The target was a polymerase beta nucleotidyltransferase domain-containing protein from Planctomycetota, possibly a single domain of it: MVATREQAIEITGKTKEALEKIYGKRLRMVCLYGSAARGQLHQDSDIDIAVILDRITDRFEEYERISQIGSDMSLSYDTLVSFLLVSESDYQNGRFAVHRIIKKEGIPA

The starting binder was a 115-residue nanobody: QLQLVESGGGLVQAGGSMRLSCAASRNDLILTMGWHRQAPGKQRELVAKIGRGATRYADSVKGRFTISRDNTKNTVYLQMNSLKVEDTAVYYCAARDILNDETYWGQGTQVTVSS

Predicted starting complex, target first:
Amino acid sequence: MVATREQAIEITGKTKEALEKIYGKRLRMVCLYGSAARGQLHQDSDIDIAVILDRITDRFEEYERISQIGSDMSLSYDTLVSFLLVSESDYQNGRFAVHRIIKKEGIPA
Amino acid sequence: QLQLVESGGGLVQAGGSMRLSCAASRNDLILTMGWHRQAPGKQRELVAKIGRGATRYADSVKGRFTISRDNTKNTVYLQMNSLKVEDTAVYYCAARDILNDETYWGQGTQVTVSS
């Protein structure tokens, strides 16, 4: 069970540190979004983290590259840390509703 | 609009294995899928859930159950090994969409573990 919004922010920061080692300059932003960002955590809430990359050519490959980070964080904090990979262009353009939600309420790490 | 259909339940002896499946009618909105269960006279409880790149399990099933997801078929699976009588319950597929915190539920499938 995630305990606090403070823990969710901590998870997001640690996630950014780990991702910087993988992606370098490709990593444009790491954001907390969803119920944690809105301050509306409940017992079954996930920790939703958006990962904005310069470009995404192969989504399956990119998710595979980050899967261990997600599993490690989820285990360490006894919660589900769920990633959403977003290209910089989709984020800037607000292509889908989730991208617009991230822009509106996301908390950058 | 999101419909979840469970399959794979039934009767199994203690120590045995069983695999549950849940197909979703759409994939473009689903962020998290999972399984909950409800035994007679008890509250519904989380069994396992899977997001993008991560999984979580209830303590009572860790090491015995495995959740997996086939994104090409919008299907989540629950592999249940080393089954115990206390695993007897109705198992419900659950999904959370991207746009809100609403949880969508399947109809449930009965799993009965006999001694």

The site combined a target helix bearing Tyr63, Glu64 and Ser67, a strand running from Leu80 to Leu84, and acidic patches around Asp46 and Asp78. The binder's Lys49 formed a salt bridge with target Asp46, its Arg96 with target Asp46 and Asp48, and its Asp101 with target Arg38. Numbering is sequential along each chain and follows no antibody scheme.

Every structure and binding outcome here was computed, not measured. Each candidate was made from the parent sequence, meaning the best design up to that point.

The first candidate put methionine in place of Thr55 and glutamine in place of Arg56 in CDR2, with serine in place of Asp101 in CDR3. Its predicted binding was on par with the parent sequence's. Gln56 kept a hydrogen bond to the backbone of target Asp78 and added one to that of Leu80, while Met55 stayed peripheral and Ser101 gave up the salt bridge to target Arg38. Gain and loss may have cancelled, and none of the mutations was kept.

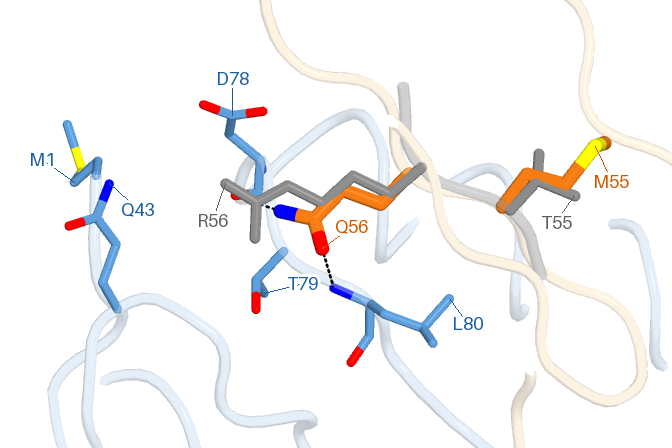
Glutamine in place of Arg56 and methionine in place of Thr55, with old side chains gray, new ones orange, and target residues including Asp78, Thr79 and Leu80 blue. Only one of the repeated predictions is pictured each time, with dashes for its possible hydrogen bonds; the description keeps to bonds found in a majority of the models.

With arginine in place of Gly53 and asparagine in place of Arg56, both in CDR2, binding was expected to increase greatly. Where glycine had only grazed the target helix, Arg53 lay against its Ser67 and formed a salt bridge with its Glu64. Asn56 hydrogen-bonded to target Asp78 and rested on Thr79 and Leu80.

Elsewhere in the binder, Leu31 reached target Ser82, Ala54 eased off target Gly70, and framework Lys62 paired with target Asp78, though Asp59 brought a like charge near that same residue. The binder seemed to have settled differently, and neither mutation could be credited alone. Both entered the parent sequence.

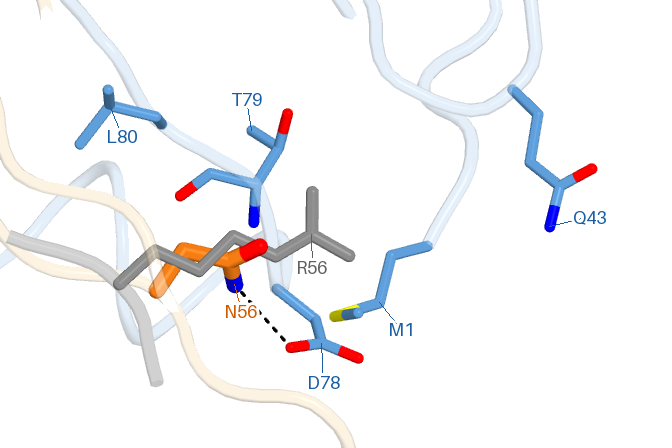
Asparagine in place of Arg56, near target Asp78, Thr79 and Leu80.

For asparagine in place of Thr32, in CDR1, the predicted call was worse. Both side chains hydrogen-bonded to target Asp46 and touched Leu80, so their own contacts did not explain the decline. Farther away, binder Leu99 met target Phe96, while binder Arg96 lost its close fit against target Asp46. Threonine stayed.

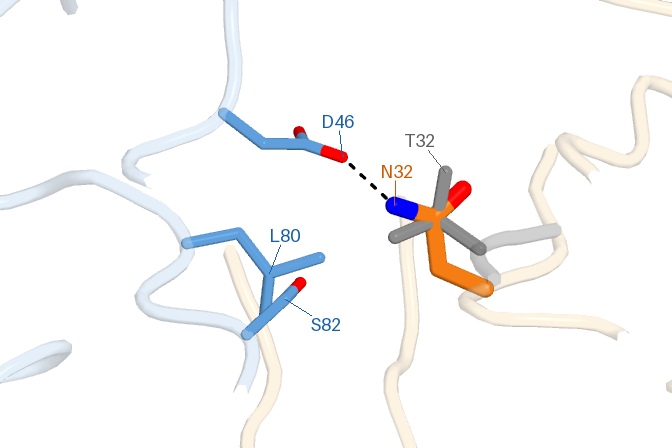
Asparagine in place of Thr32, with target Asp46, Leu80 and Ser82.

Valine in place of Leu31 in CDR1, with proline in place of Arg53 and glutamate in place of Ala58 in CDR2, was modelled as a large regression. The binder could not be placed reliably, leaving no new contacts to read. Previously, Leu31 had touched target Ser82, Arg53 had paired with target Glu64, and Ala58 had lacked a steady partner. Proline might have distorted the loop, or glutamate might have been unwelcome near an acidic surface.

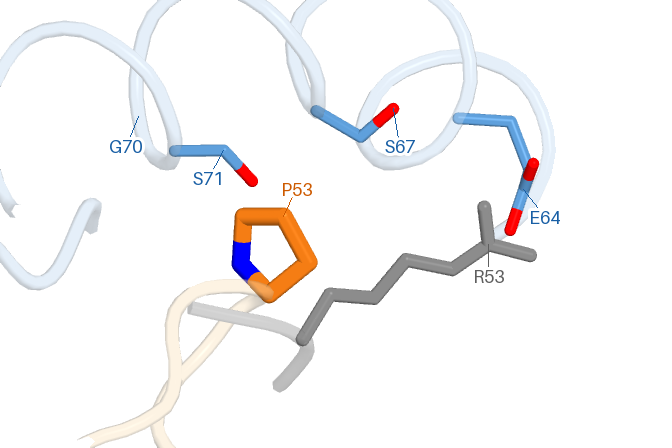
Proline in place of Arg53, with target Glu64, Ser67, Gly70 and Ser71.

For the CDR2 candidate with methionine in place of Arg52 and serine in place of Asn56, expected binding was far weaker than the parent sequence's. Met52 still leaned on target Tyr63, but Ser56 lost the hydrogen bond to target Asp78 and the contact with Thr79, only brushing Leu80. Binder Arg96 also sat less snugly on target Asp46. Serine was perhaps too short, although its effect was not separated from methionine's.

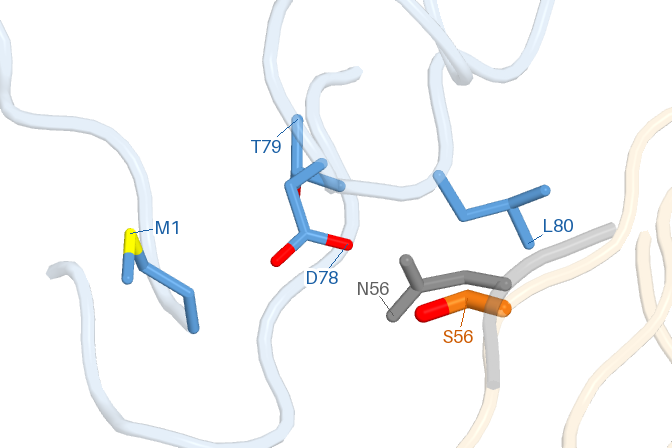
Serine in place of Asn56, beside target Asp78, Thr79 and Leu80.

With serine in place of Arg96, in CDR3, binding was expected to decrease sharply. Arginine had formed salt bridges with target Asp46 and Asp48, and without it no dependable binding arrangement emerged. Because this mutation stood alone, the loss belonged to position 96. A small neutral side chain presumably could neither reach the two carboxylates nor offset their charge.

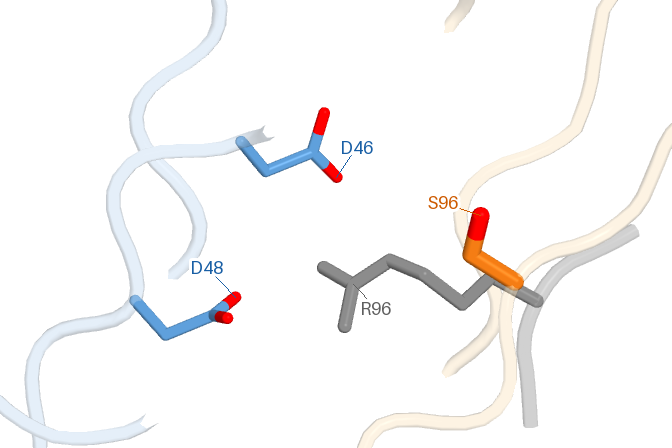
Serine in place of Arg96, with target Asp46 and Asp48.

For valine in place of Thr55, in CDR2, the computed call was essentially no difference. These similarly shaped residues both skimmed target Ser74, Thr79 and Leu80, suggesting that threonine's hydroxyl did little at the interface. The parent sequence was retained.

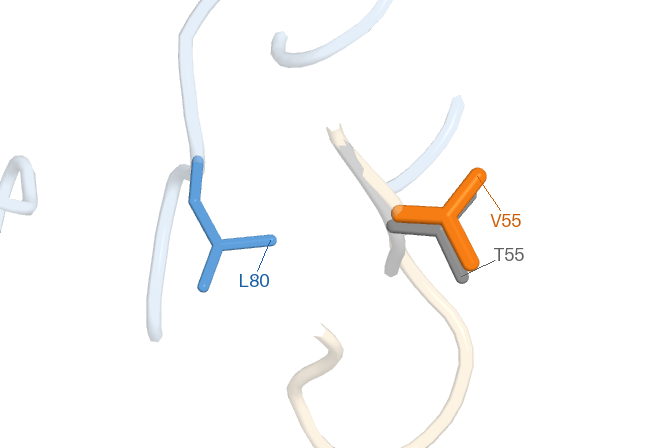
Valine in place of Thr55, near target Leu80.

Phenylalanine in place of Arg53 and histidine in place of Asp101 brought no real change in predicted binding. Phe53 traded the salt bridge with target Glu64 for broad contact with the helix between Tyr63 and Ser71, and with Phe83. His101 left target Arg38 to lie against Tyr33 and hydrogen-bond to Asp48. Binder Leu99 also gained contact with target Phe96 and a backbone hydrogen bond to Val98. The additions may only have repaid the lost salt bridges, and neither mutation was kept.

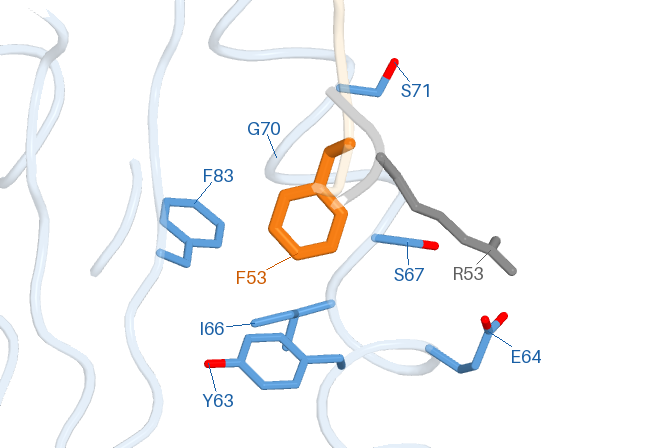
Phenylalanine in place of Arg53, among target Tyr63, Glu64, Ile66, Ser67 and Phe83.

For phenylalanine in place of Leu31 and tyrosine in place of Arg53, expected binding was weaker than the parent sequence's. Phe31 lost leucine's contact with target Ser82. Tyr53 covered target Ser67, Gly70, Ser71 and Phe83 but left Glu64 behind. Binder Asp101 also lost its salt bridge, and Arg96 its close fit on target Asp46, so the ring's added surface may have been outweighed by scattered losses.

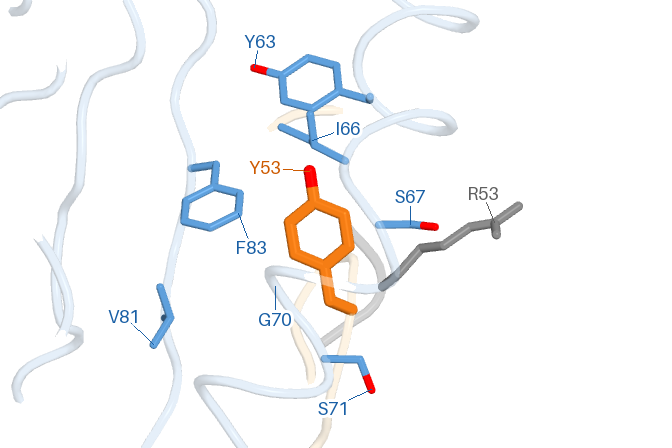
Tyrosine in place of Arg53, among target Ser67, Gly70, Ser71 and Phe83.

With tyrosine in place of Arg52, in CDR2, binding was expected to increase. Arginine had rested only on target Tyr63, whereas tyrosine spread across Phe60, Tyr63, Glu64 and Ser67 and hydrogen-bonded to Glu64. A ring tipped with a hydroxyl plausibly suited this helix face, which mixed aromatic and polar groups. Tyr52 joined the parent sequence.

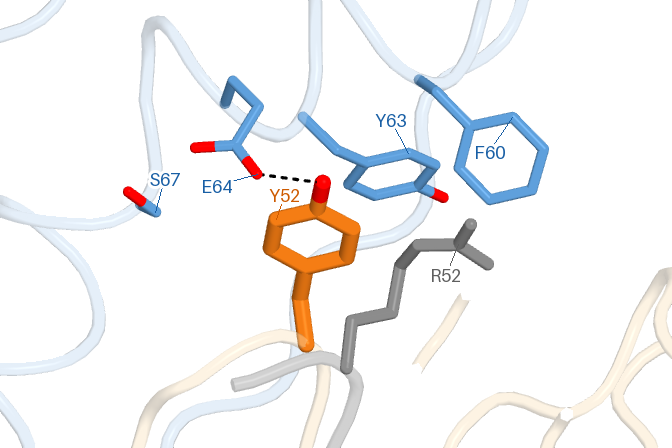
Tyrosine in place of Arg52, with target Phe60, Tyr63, Glu64 and Ser67.

For methionine in place of Leu31 and histidine in place of Arg53, the predicted call was much worse. Met31 made only glancing contacts, and His53 kept target Ser67 but not the salt bridge to Glu64. The binder's neighbouring Tyr52 lost its hold on target Phe60 and Glu64, hydrogen bond included. That indirect damage may have outweighed new contacts from binder Thr32 to target Asp46 and from binder His36 to target Asp44.

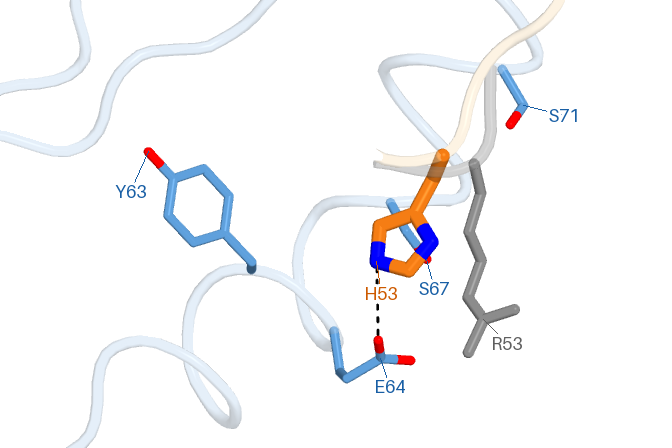
Histidine in place of Arg53, with target Tyr63, Glu64, Ser67 and Ser71.

Valine in place of Ala54 in CDR2 and lysine in place of Arg96 in CDR3 gave a large predicted regression. No trustworthy complex was obtained. Lysine preserved the charge but lacked arginine's broad guanidinium group, which may have been needed to span target Asp46 and Asp48. Alternatively, valine may have crowded the spot near target Gly70 and Leu80 that alanine had lightly touched.

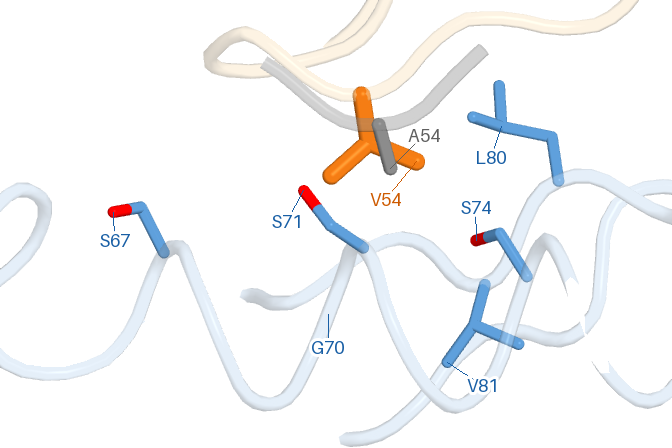
Valine in place of Ala54, near target Gly70, Ser71, Ser74, Leu80 and Val81.

For lysine in place of Leu31, glycine in place of Tyr52 and leucine in place of Asn56, expected binding was far weaker than the parent sequence's. Gly52 surrendered the ring's grip on the helix. Leu56 still lay along target Asp78 to Leu80 but made no hydrogen bond, and binder Lys62 lost its pairing with Asp78. Lys31 gained a salt bridge to target Asp48 while binder Arg96 lost its own and turned toward target Asp44, so the new charge pair may merely have displaced an existing one.

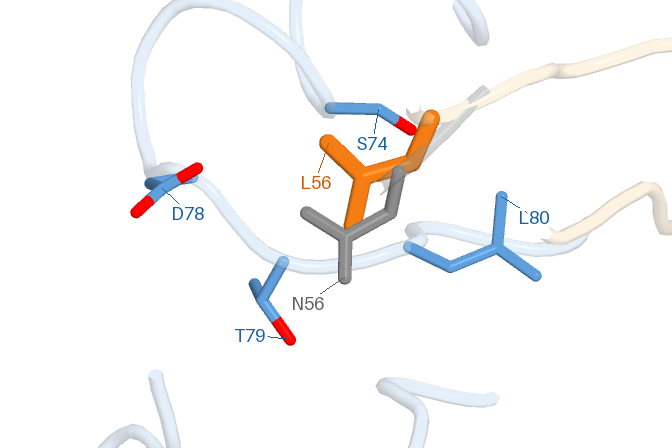
Leucine in place of Asn56, with target Ser74, Asp78, Thr79 and Leu80.

With tyrosine in place of Ile30 and histidine in place of Leu31 in CDR1, plus leucine in place of Ile98 in CDR3, binding was expected to increase. Ile30 had lacked a steady partner, but Tyr30 lay against target Arg59 and Leu84 and hydrogen-bonded to Arg59. Binder Leu29 also settled onto target Arg59, Phe60 and Tyr63.

In exchange, His31 lost the contact with target Ser82, Leu98 only brushed target Leu84 where isoleucine had sat firmly, and Tyr52 left target Phe60. The new CDR1 contacts were the likeliest source of the gain, though no candidate isolated them. All three mutations entered the parent sequence.

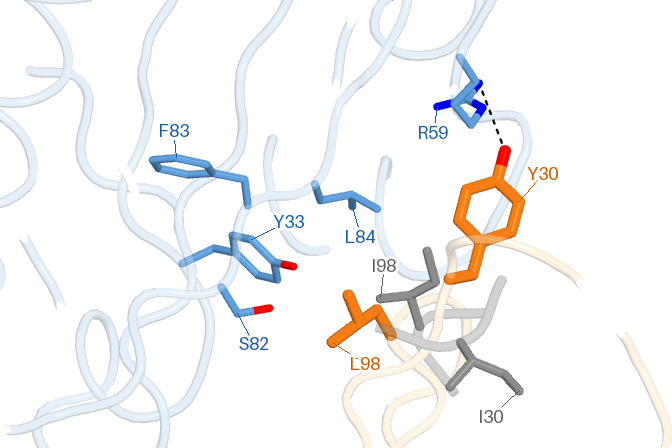
Leucine in place of Ile98 and tyrosine in place of Ile30, with target Arg59, Ser82, Phe83 and Leu84.

For phenylalanine in place of Leu29, in CDR1, and glycine in place of Tyr52, the computed call was worse. Phe29 held on to target Phe60 and Tyr63 but not Arg59, and Gly52 kept none of tyrosine's contacts with target Tyr63, Glu64 and Ser67. This again suggested that the ring at 52 mattered, although Phe29 may have contributed.

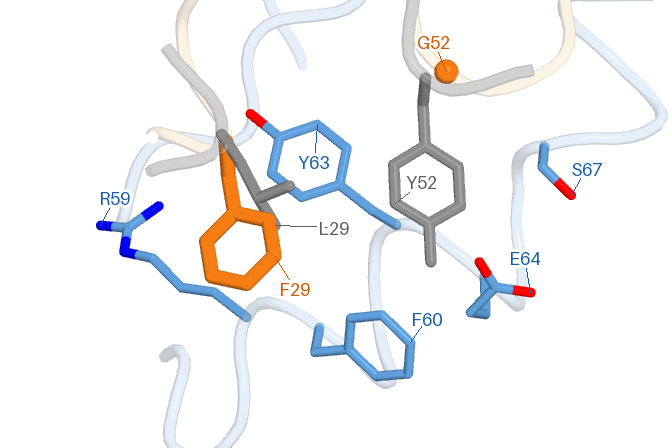
Phenylalanine in place of Leu29 and glycine in place of Tyr52, with target Arg59, Phe60, Tyr63, Glu64 and Ser67.

Serine in place of Arg53 was modelled as little change from the parent sequence. Serine exchanged the salt bridge to target Glu64 and the contact with Ser67 for a hydrogen bond to Ser71. The salt bridge therefore seemed dispensable, at least in this background, even though it had arrived with a large gain. Arg53 remained.

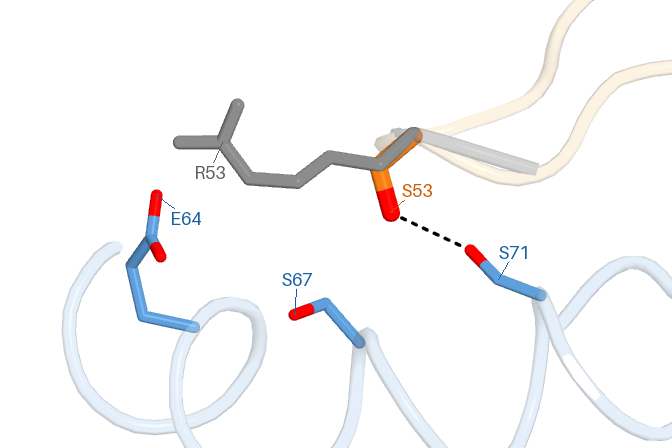
Serine in place of Arg53, with target Glu64, Ser67 and Ser71.

For tyrosine in place of Gly51, in CDR2, expected binding was on par with the parent sequence's. Glycine had scarcely reached target Leu80. Tyrosine nestled among target Tyr63, Leu80, Ser82 and Phe83, hydrogen-bonding to Tyr63 and the backbone of Phe83. Binder Arg53 and Leu98 also gained contacts with target Ser71 and Ser82, respectively. The contacts did not explain why this richer interface brought no benefit, and the mutation was not kept.

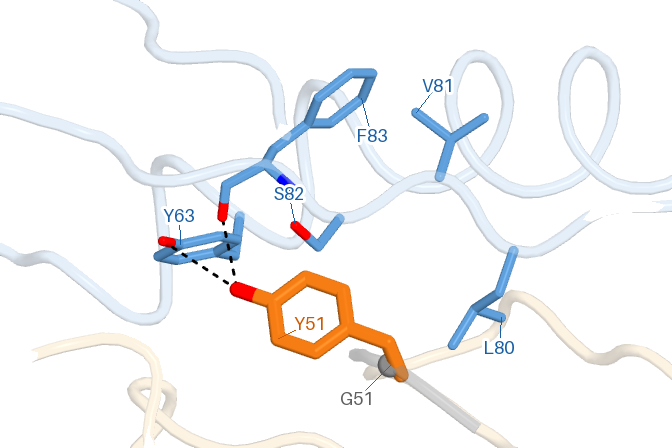
Tyrosine in place of Gly51, among target Tyr63, Leu80, Val81, Ser82 and Phe83.

The best design overall carried Tyr30, His31, Tyr52, Arg53, Asn56 and Leu98. Its interface was modelled with confidence, and it was predicted to bind far better than the starting nanobody.

Its sequence was: QLQLVESGGGLVQAGGSMRLSCAASRNDLYHTMGWHRQAPGKQRELVAKIGYRATNYADSVKGRFTISRDNTKNTVYLQMNSLKVEDTAVYYCAARDLLNDETYWGQGTQVTVSS

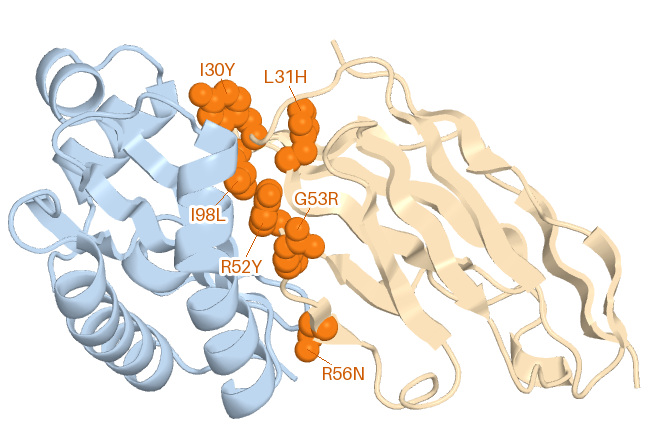
The final complex, with the target pale blue, the binder pale orange, and side chains that differ from the start as orange spheres.

Against this target, the predictions favored arginine at binder position 96, facing target Asp46 and Asp48, and tyrosine at 52, covering the target helix and hydrogen-bonding to its Glu64. They also preferred threonine to asparagine at 32. Single mutations supported each of these choices. With less certainty, they favored an amide at 56 able to hydrogen-bond to target Asp78, and Tyr30 with Leu29 around target Arg59. Binder Lys49 and Lys62 supplied further positive charge against target aspartates but were never varied.

The predictions tolerated serine at binder position 53, valine at 55 and tyrosine at 51, and extra contacts alone did not ensure a gain. They disfavored losing Arg96, along with combinations that put glycine at 52, proline at 53, or serine or leucine at 56.